# Side-chain variation in a minibinder against a STAS/SEC14 domain protein

The starting design was a 63-residue minibinder that laid two helices against a STAS/SEC14 domain-containing protein from Sphingomonadaceae.

Target sequence, possibly one domain of the protein: MDACFDIAPDPPRRLMRVCLSGFFESEDVRAFAAQYRERLQDLGGAGHLTLVDIRTMKIQAQEIVAAFSGFMAAPDVRSRKLAFVCASTLARLQAQRLTDREEVRFFDDAASAEAWLTA

Starting binder sequence: NPPTKRERADYESDLRNFKAEMRGFEAALDAAQKSGDAGRADRIEKELEAHYALLGELLELMQ

Predicted complex (target, then binder):
């Protein structure tokens, strides 16, 4: 299953809605990172809110997890709050390797995630 | 802390899905090796390694 991603900014809420699917290669992570940065300009830069829906994302190779982690650590893209929407324990366990930040939470559905992000 | 009944059911579902996915990866790896596609074989091996690491964590949660 090839990588697929969607990035939908919501400027009134300074919220980035992201959906990730499939298996990523290094080039896919770079393409995602570039597009995320571009769309982040619509939100006025870092310090925004991010929702990442990974319910259809596959388990990634460790170097891909490391590439995502490096991207997320960059100050220019750092969210104030970050919510993951997960369908499985394995996906949650892998996503937990991305960051140790206290402003990260995991949810079963997008509505619950958005409620926490905007509270 | 032992898992709740719901948590255990979720973990067991994840374990079943993991086993099915592993069989698919193993078949794909065998095919890549037989065809001499070293790049594809390497990618599949790395994906398998990530799955095995997570299996260990899942089994700990089920105890």

On the binder's first helix, Y11 and D14 met target T89, F18 rested on target L90, and F25 lay against target F23. On the second, E47 and H51 touched target F23 and I59, respectively, while L54, L58 and L61 covered a largely nonpolar surface around target L90 and L93. Binder R43, K46 and E57 formed salt bridges with target E25, E63 and R97.

None of these binders was made or assayed; all structures and outcomes were computed. Each round was compared with the baseline, the best design up to that point.

## 1. H51N

Binder H51, in the second helix, lay against target I59 and was changed to asparagine. The predicted binding of this variant was weaker than that of the starting design, which remained the baseline. The variant could not be placed reliably on the target, so its contacts offered no explanation. Possibly the smaller amide covered the isoleucine less well than the ring had.

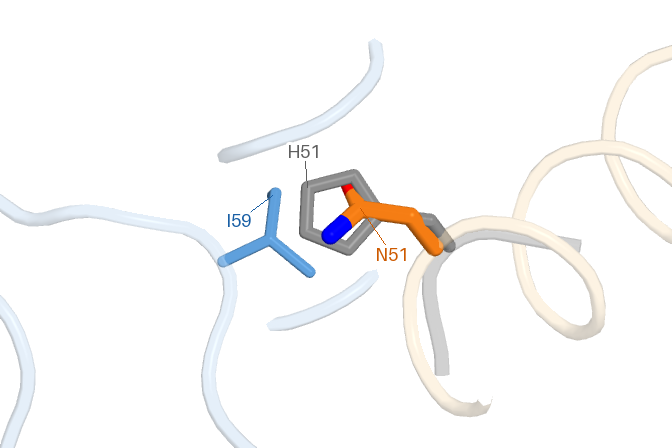
H51N beside target I59, with the old side chain in gray, the new one in orange and the target residue in blue. Dashes in these pictures mark polar contacts in a single prediction; the text counts only contacts that most of the models share.

## 2. E47I

Isoleucine replaced binder E47, a second-helix glutamate resting on target F23. The mutation was predicted to enhance affinity and entered the baseline. I47 kept the contact with target F23, and elsewhere binder E21 gained a salt bridge to target K58. A hydrocarbon side chain probably suited the aromatic ring better than a carboxylate, which is costly to withdraw from water.

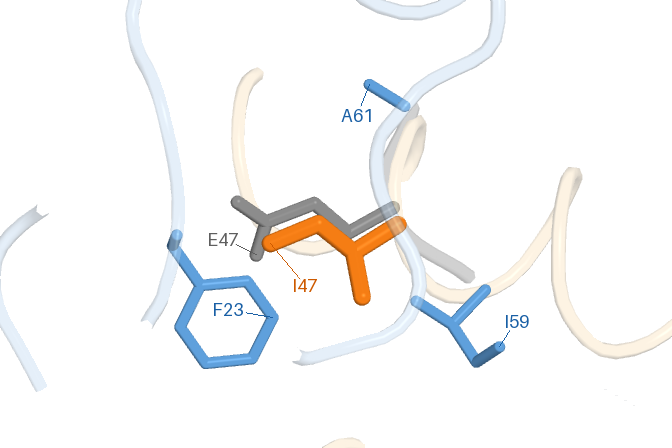
E47I with target F23, I59 and A61.

## 3. D14Q+H51M

This round changed binder D14, which touched target S88 and hydrogen-bonded to the backbone and side chain of target T89, together with binder H51, the neighbor of target I59. In the D14Q+H51M variant, modelled recognition of the target was poorer than in the baseline, and both mutations were dropped.

Q14 preserved the aspartate's contacts and also leaned on target T89, while M51 still met target I59. The bridge from binder E21 to target K58 disappeared. Neither mutation was examined alone, so the decline could not be assigned to either.

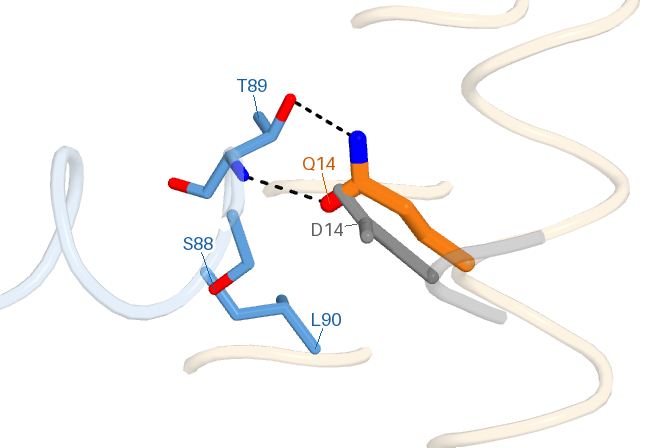
D14Q with target S88, T89 and L90.

## 4. Y11Q

Binder Y11, a first-helix tyrosine lying against target T89, became glutamine. The calculation estimated that Y11Q diminished binding, so tyrosine stayed. Q11 only grazed target T89, suggesting that a flexible amide could not supply the broad surface of the tyrosine.

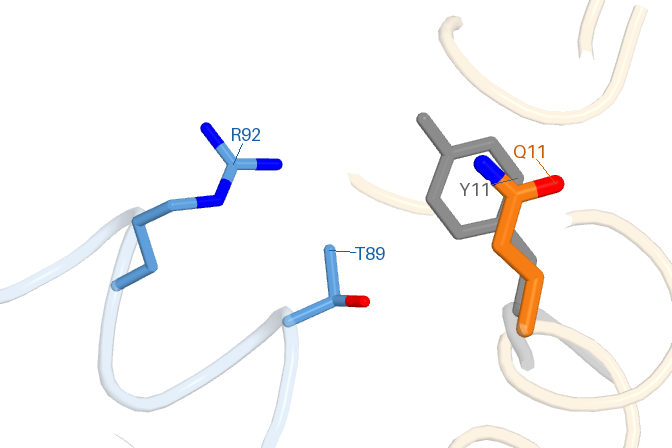
Y11Q near target T89 and R92.

## 5. E57Q

E57Q removed the charge from the binder glutamate paired with target R97. Binding of this variant was computed to be on par with that of the baseline, which was kept. A hydrogen bond from Q57 to target R97 took the place of the salt bridge. A neutral polar partner apparently served the arginine about as well as a charged one.

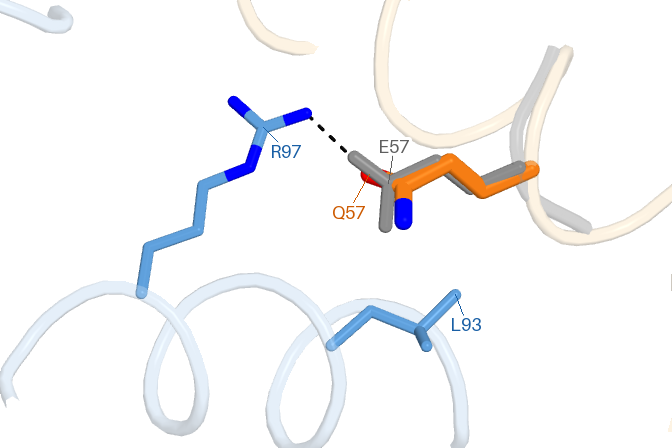
E57Q with target L93 and R97.

## 6. L61Q

Near the end of the second helix, binder L61 sat against target L93 and was exchanged for glutamine. The prediction classed L61Q as sharply affinity-lowering, and it was discarded. Q61 made only glancing contact with target R92 and L93. The likely cost was the loss of a hydrophobic contact between leucines, which a polar side chain would replace poorly.

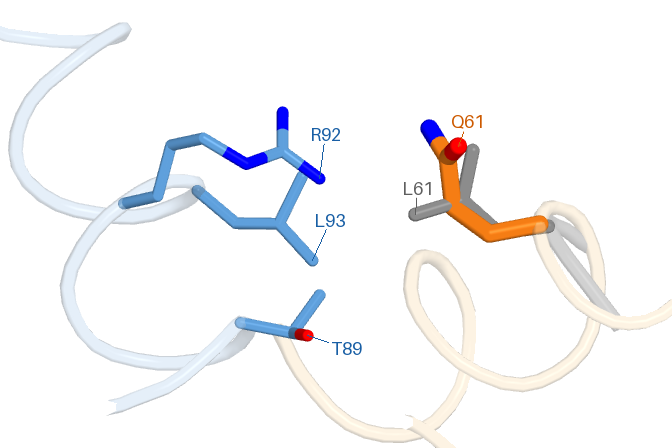
L61Q with target T89, R92 and L93.

## 7. F18A

F18A removed the first-helix ring that rested on target L90. In this variant, predicted recognition of the target improved over the baseline, and the mutation was carried forward with E47I. A18 still reached target L90 with only a methyl group. The phenylalanine may have been too bulky for the space, although the contacts alone did not establish this.

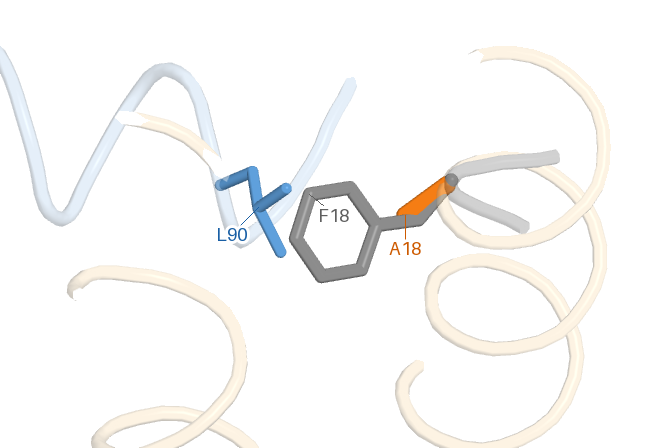
F18A beside target L90.

## 8. L54A+E57P

Two second-helix residues changed together: L54, which nestled among target I59, L90, L93 and Q94, and E57, the partner of target R97. The model estimated that L54A+E57P greatly diminished binding, and the baseline stood.

No dependable bound arrangement emerged. Alanine could have left a cavity in the middle of the interface, and proline, lacking a backbone amide hydrogen, could have distorted the helix. Their contributions could not be separated.

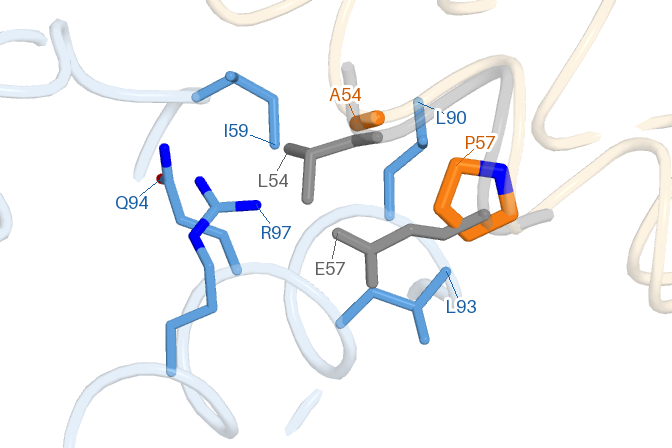
L54A+E57P with target I59, L90, L93, Q94 and R97.

## 9. E49L

Leucine replaced binder E49, a second-helix residue that merely brushed target Q62. The variant's expected binding was comparable to that of the baseline, and it was not adopted. L49 had no persistent contact with the target, so the position probably lay too far outside the interface for added hydrophobic surface to matter.

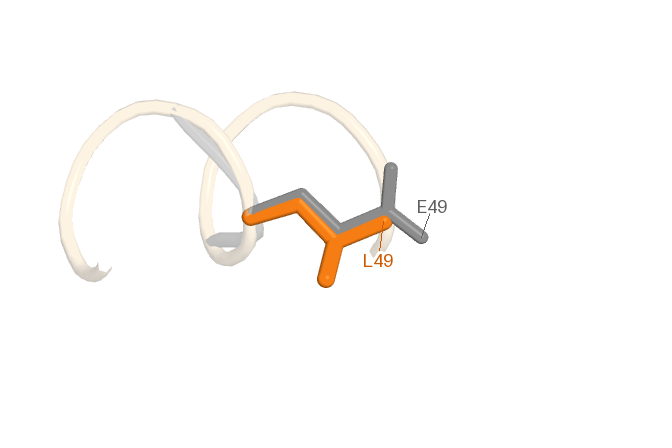
E49L, with no target residue near enough to be drawn.

## 10. E21N

Binder E21, in the first helix, was only in marginal contact with target K58 in this baseline when it was changed to asparagine. E21N was predicted to lower affinity and was set aside. N21 made no lasting contact with the target. Because the glutamate had bridged to that lysine in round 2, its charge and reach plausibly provided an attraction that the shorter, neutral residue lacked.

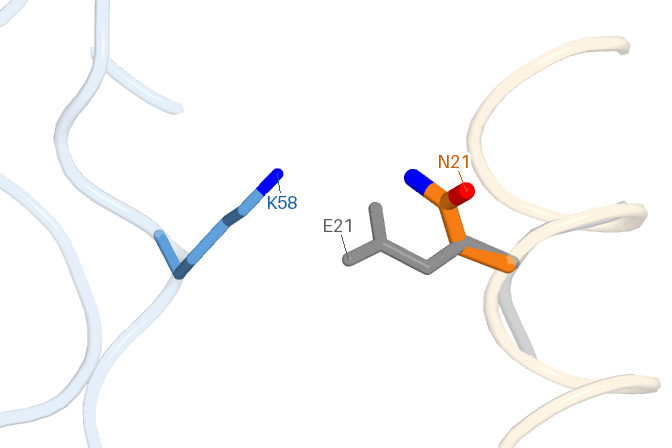
E21N near target K58.

## 11. L61V

Binder L61, the neighbor of target L93, was here shortened to valine. Modelled recognition of the target was far poorer than in the baseline, and leucine was retained. V61 no longer held a contact with the target, and binder D14 lost its packing against target S88. Taken with round 6, this suggested that the position needed reach as well as nonpolar character.

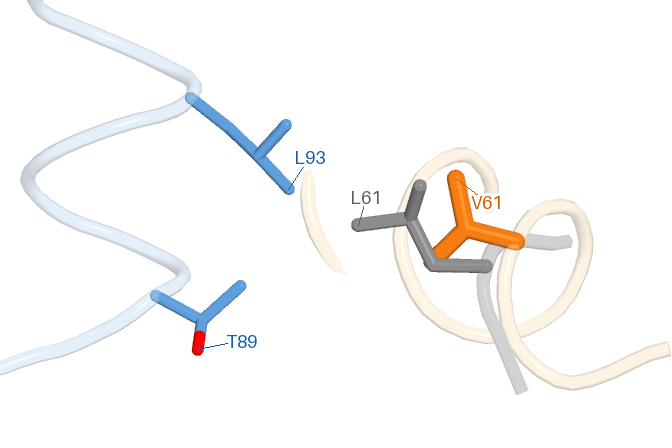
L61V with target T89 and L93.

## 12. Y11F

Y11F deleted the hydroxyl from the binder tyrosine lying on target T89. By the model's estimate this diminished binding, so the baseline was unchanged. F11 still rested on target T89, and binder R43 gained packing against target E25, so the contacts did not account for the decline. With round 4, the result hinted that both ring and hydroxyl contributed.

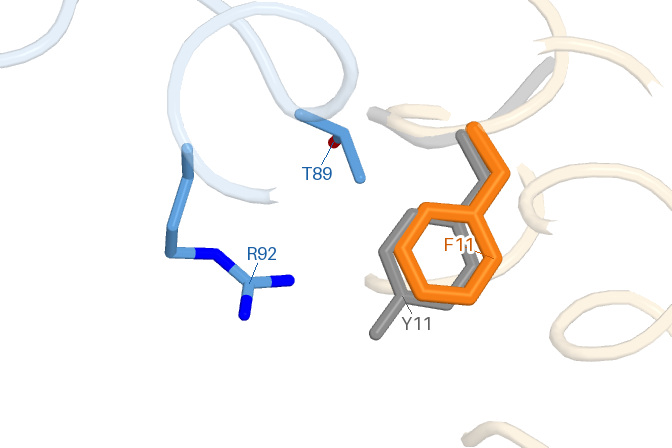
Y11F near target T89 and R92.

## 13. L54M

Methionine was substituted for binder L54, which touched target I59, L90, L93 and Q94. The computed binding of this variant was much weaker than that of the baseline, and it was rejected. M54 kept target L90, L93 and Q94 but exchanged target I59 for target R97. Branched leucine apparently spanned this site in a way that the longer, unbranched chain did not, although both are hydrophobic.

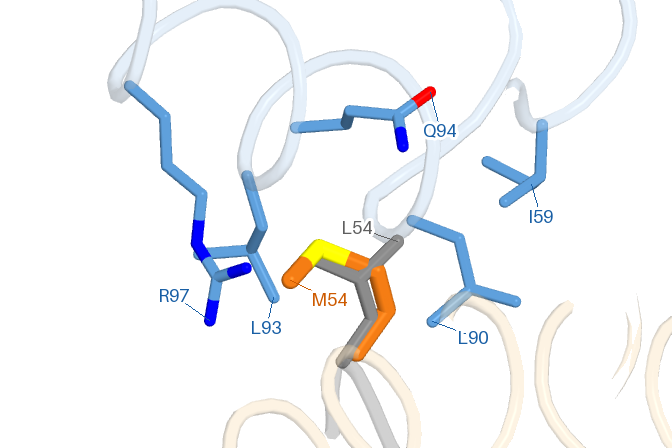
L54M among target I59, L90, L93, Q94 and R97.

## 14. F25L

Binder F25, whose ring projected from the first helix onto target F23, became leucine. F25L was predicted to be affinity-enhancing and joined the baseline. L25 itself scarcely reached target F23, but binder I47 gained packing against target A61, as did binder R43 against target E25. Removing bulk from the first helix may have let the second settle more closely.

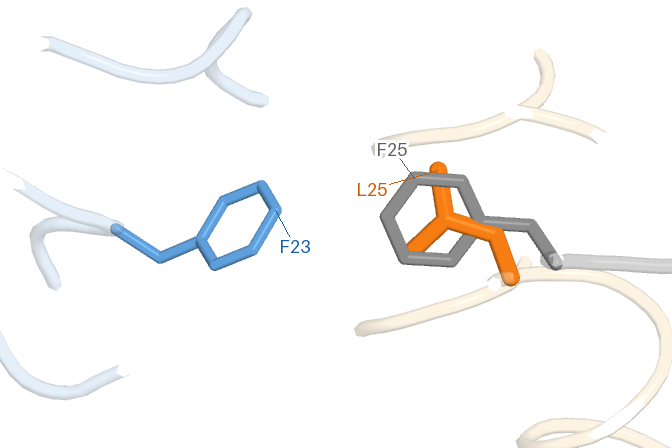
F25L beside target F23.

## 15. I47F+E57Q

This round enlarged binder I47, now against target F23 and A61, and again neutralized binder E57 opposite target R97. In the I47F+E57Q variant, predicted recognition fell far below that of the baseline, and neither mutation was kept.

F47 touched the same residues as the isoleucine, and Q57 hydrogen-bonded to target R97. Since E57Q alone had made little difference, albeit on an earlier baseline, I47F was the likelier cause. Its ring may have crowded the site, though the contacts did not show this.

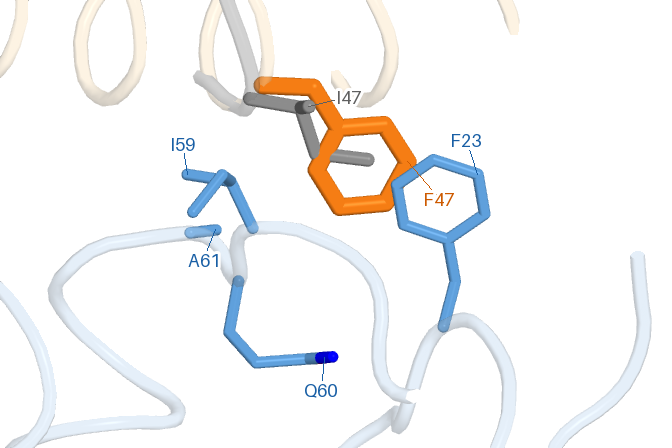
I47F with target F23, I59, Q60 and A61.

## 16. L55V

Binder L55, a second-helix residue in contact with target L90, was reduced to valine. The calculation indicated essentially no change in binding, and the baseline remained. V55 only skimmed target L90, which implied that close packing from this position was dispensable.

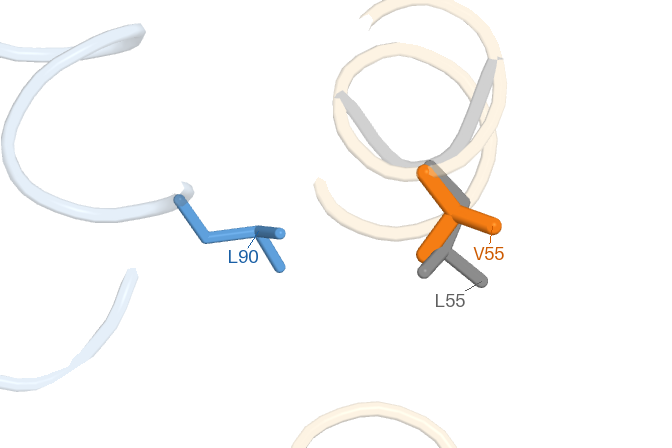
L55V beside target L90.

## 17. D10K+L55V

L55V, at the binder position beside target L90, was combined with D10K, at a first-helix aspartate that had no regular partner on the target. The predicted binding of the double variant was stronger than that of the baseline, and both mutations were carried forward.

K10 hydrogen-bonded to the backbone of target A87, while V55 again made only light contact with target L90. As L55V alone had been neutral on the same baseline, the gain most likely came from D10K. Lysine is long and can donate a hydrogen bond to a loop carbonyl, which a charged aspartate cannot.

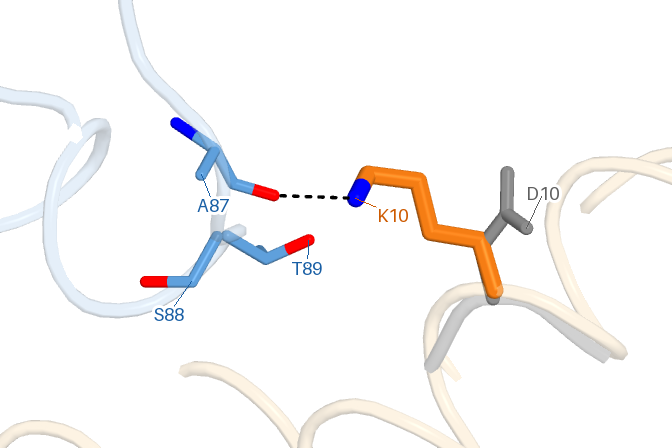
D10K with target A87, S88 and T89.

## 18. I47V

I47V trimmed one carbon from the binder isoleucine that met target F23 and A61. The mutation was predicted to preserve affinity, and the baseline kept isoleucine. V47 retained both contacts, consistent with a site suited to a compact aliphatic side chain.

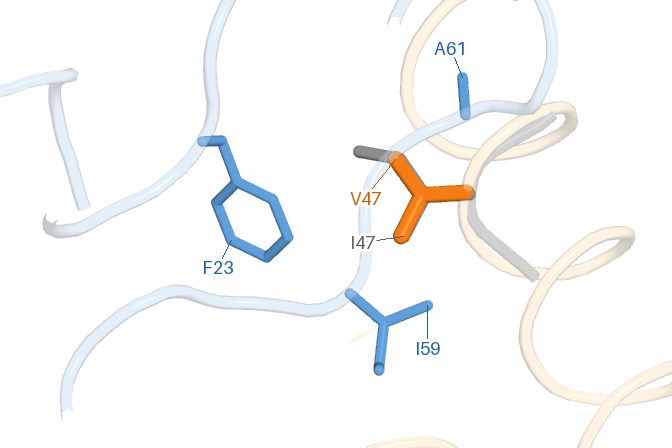
I47V with target F23, I59 and A61.

## The resulting design and the target's preferences

The best design was that of round 17, D10K+F18A+F25L+E47I+L55V. Its predicted binding was far better than that of the starting design, and its interface was modelled with confidence.

Final binder sequence: NPPTKRERAKYESDLRNAKAEMRGLEAALDAAQKSGDAGRADRIEKILEAHYALVGELLELMQ

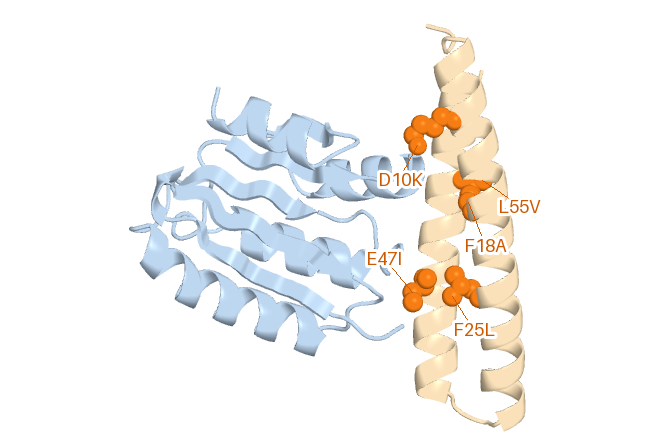
The final complex, with the target in pale blue, the binder in pale orange and the side chains that differ from the start as orange spheres.

The predictions favored a closely fitted aliphatic center on the binder's second helix. Leucine at 54 spanned target I59, L90, L93 and Q94, and leucine at 61 covered target L93; even nonpolar substitutes at these positions carried large penalties. Binder L58 lay on target T89 and L90 but was never varied. Position 47 was best served by isoleucine or valine against target F23 and A61, and neither variant that replaced binder H51 matched its baseline. On the first helix, alanine at 18 and leucine at 25 were preferred to phenylalanine.

Around this center, the predictions favored polar groups able to reach their partners: lysine at 10 for the backbone of target A87, tyrosine at 11 against target T89, and glutamate at 21 for target K58. Binder D14 kept its hydrogen bonds to target T89, and binder R43 and K46 their salt bridges to target E25 and E63, though their individual worth was not isolated. Binder positions 49, 55 and 57 tolerated leucine, valine and glutamine, respectively. The changes to avoid, by these calculations, were reshaping binder L54 or L61, returning glutamate to 47, placing phenylalanine at 18, 25 or probably 47, and, less certainly, introducing proline into the second helix.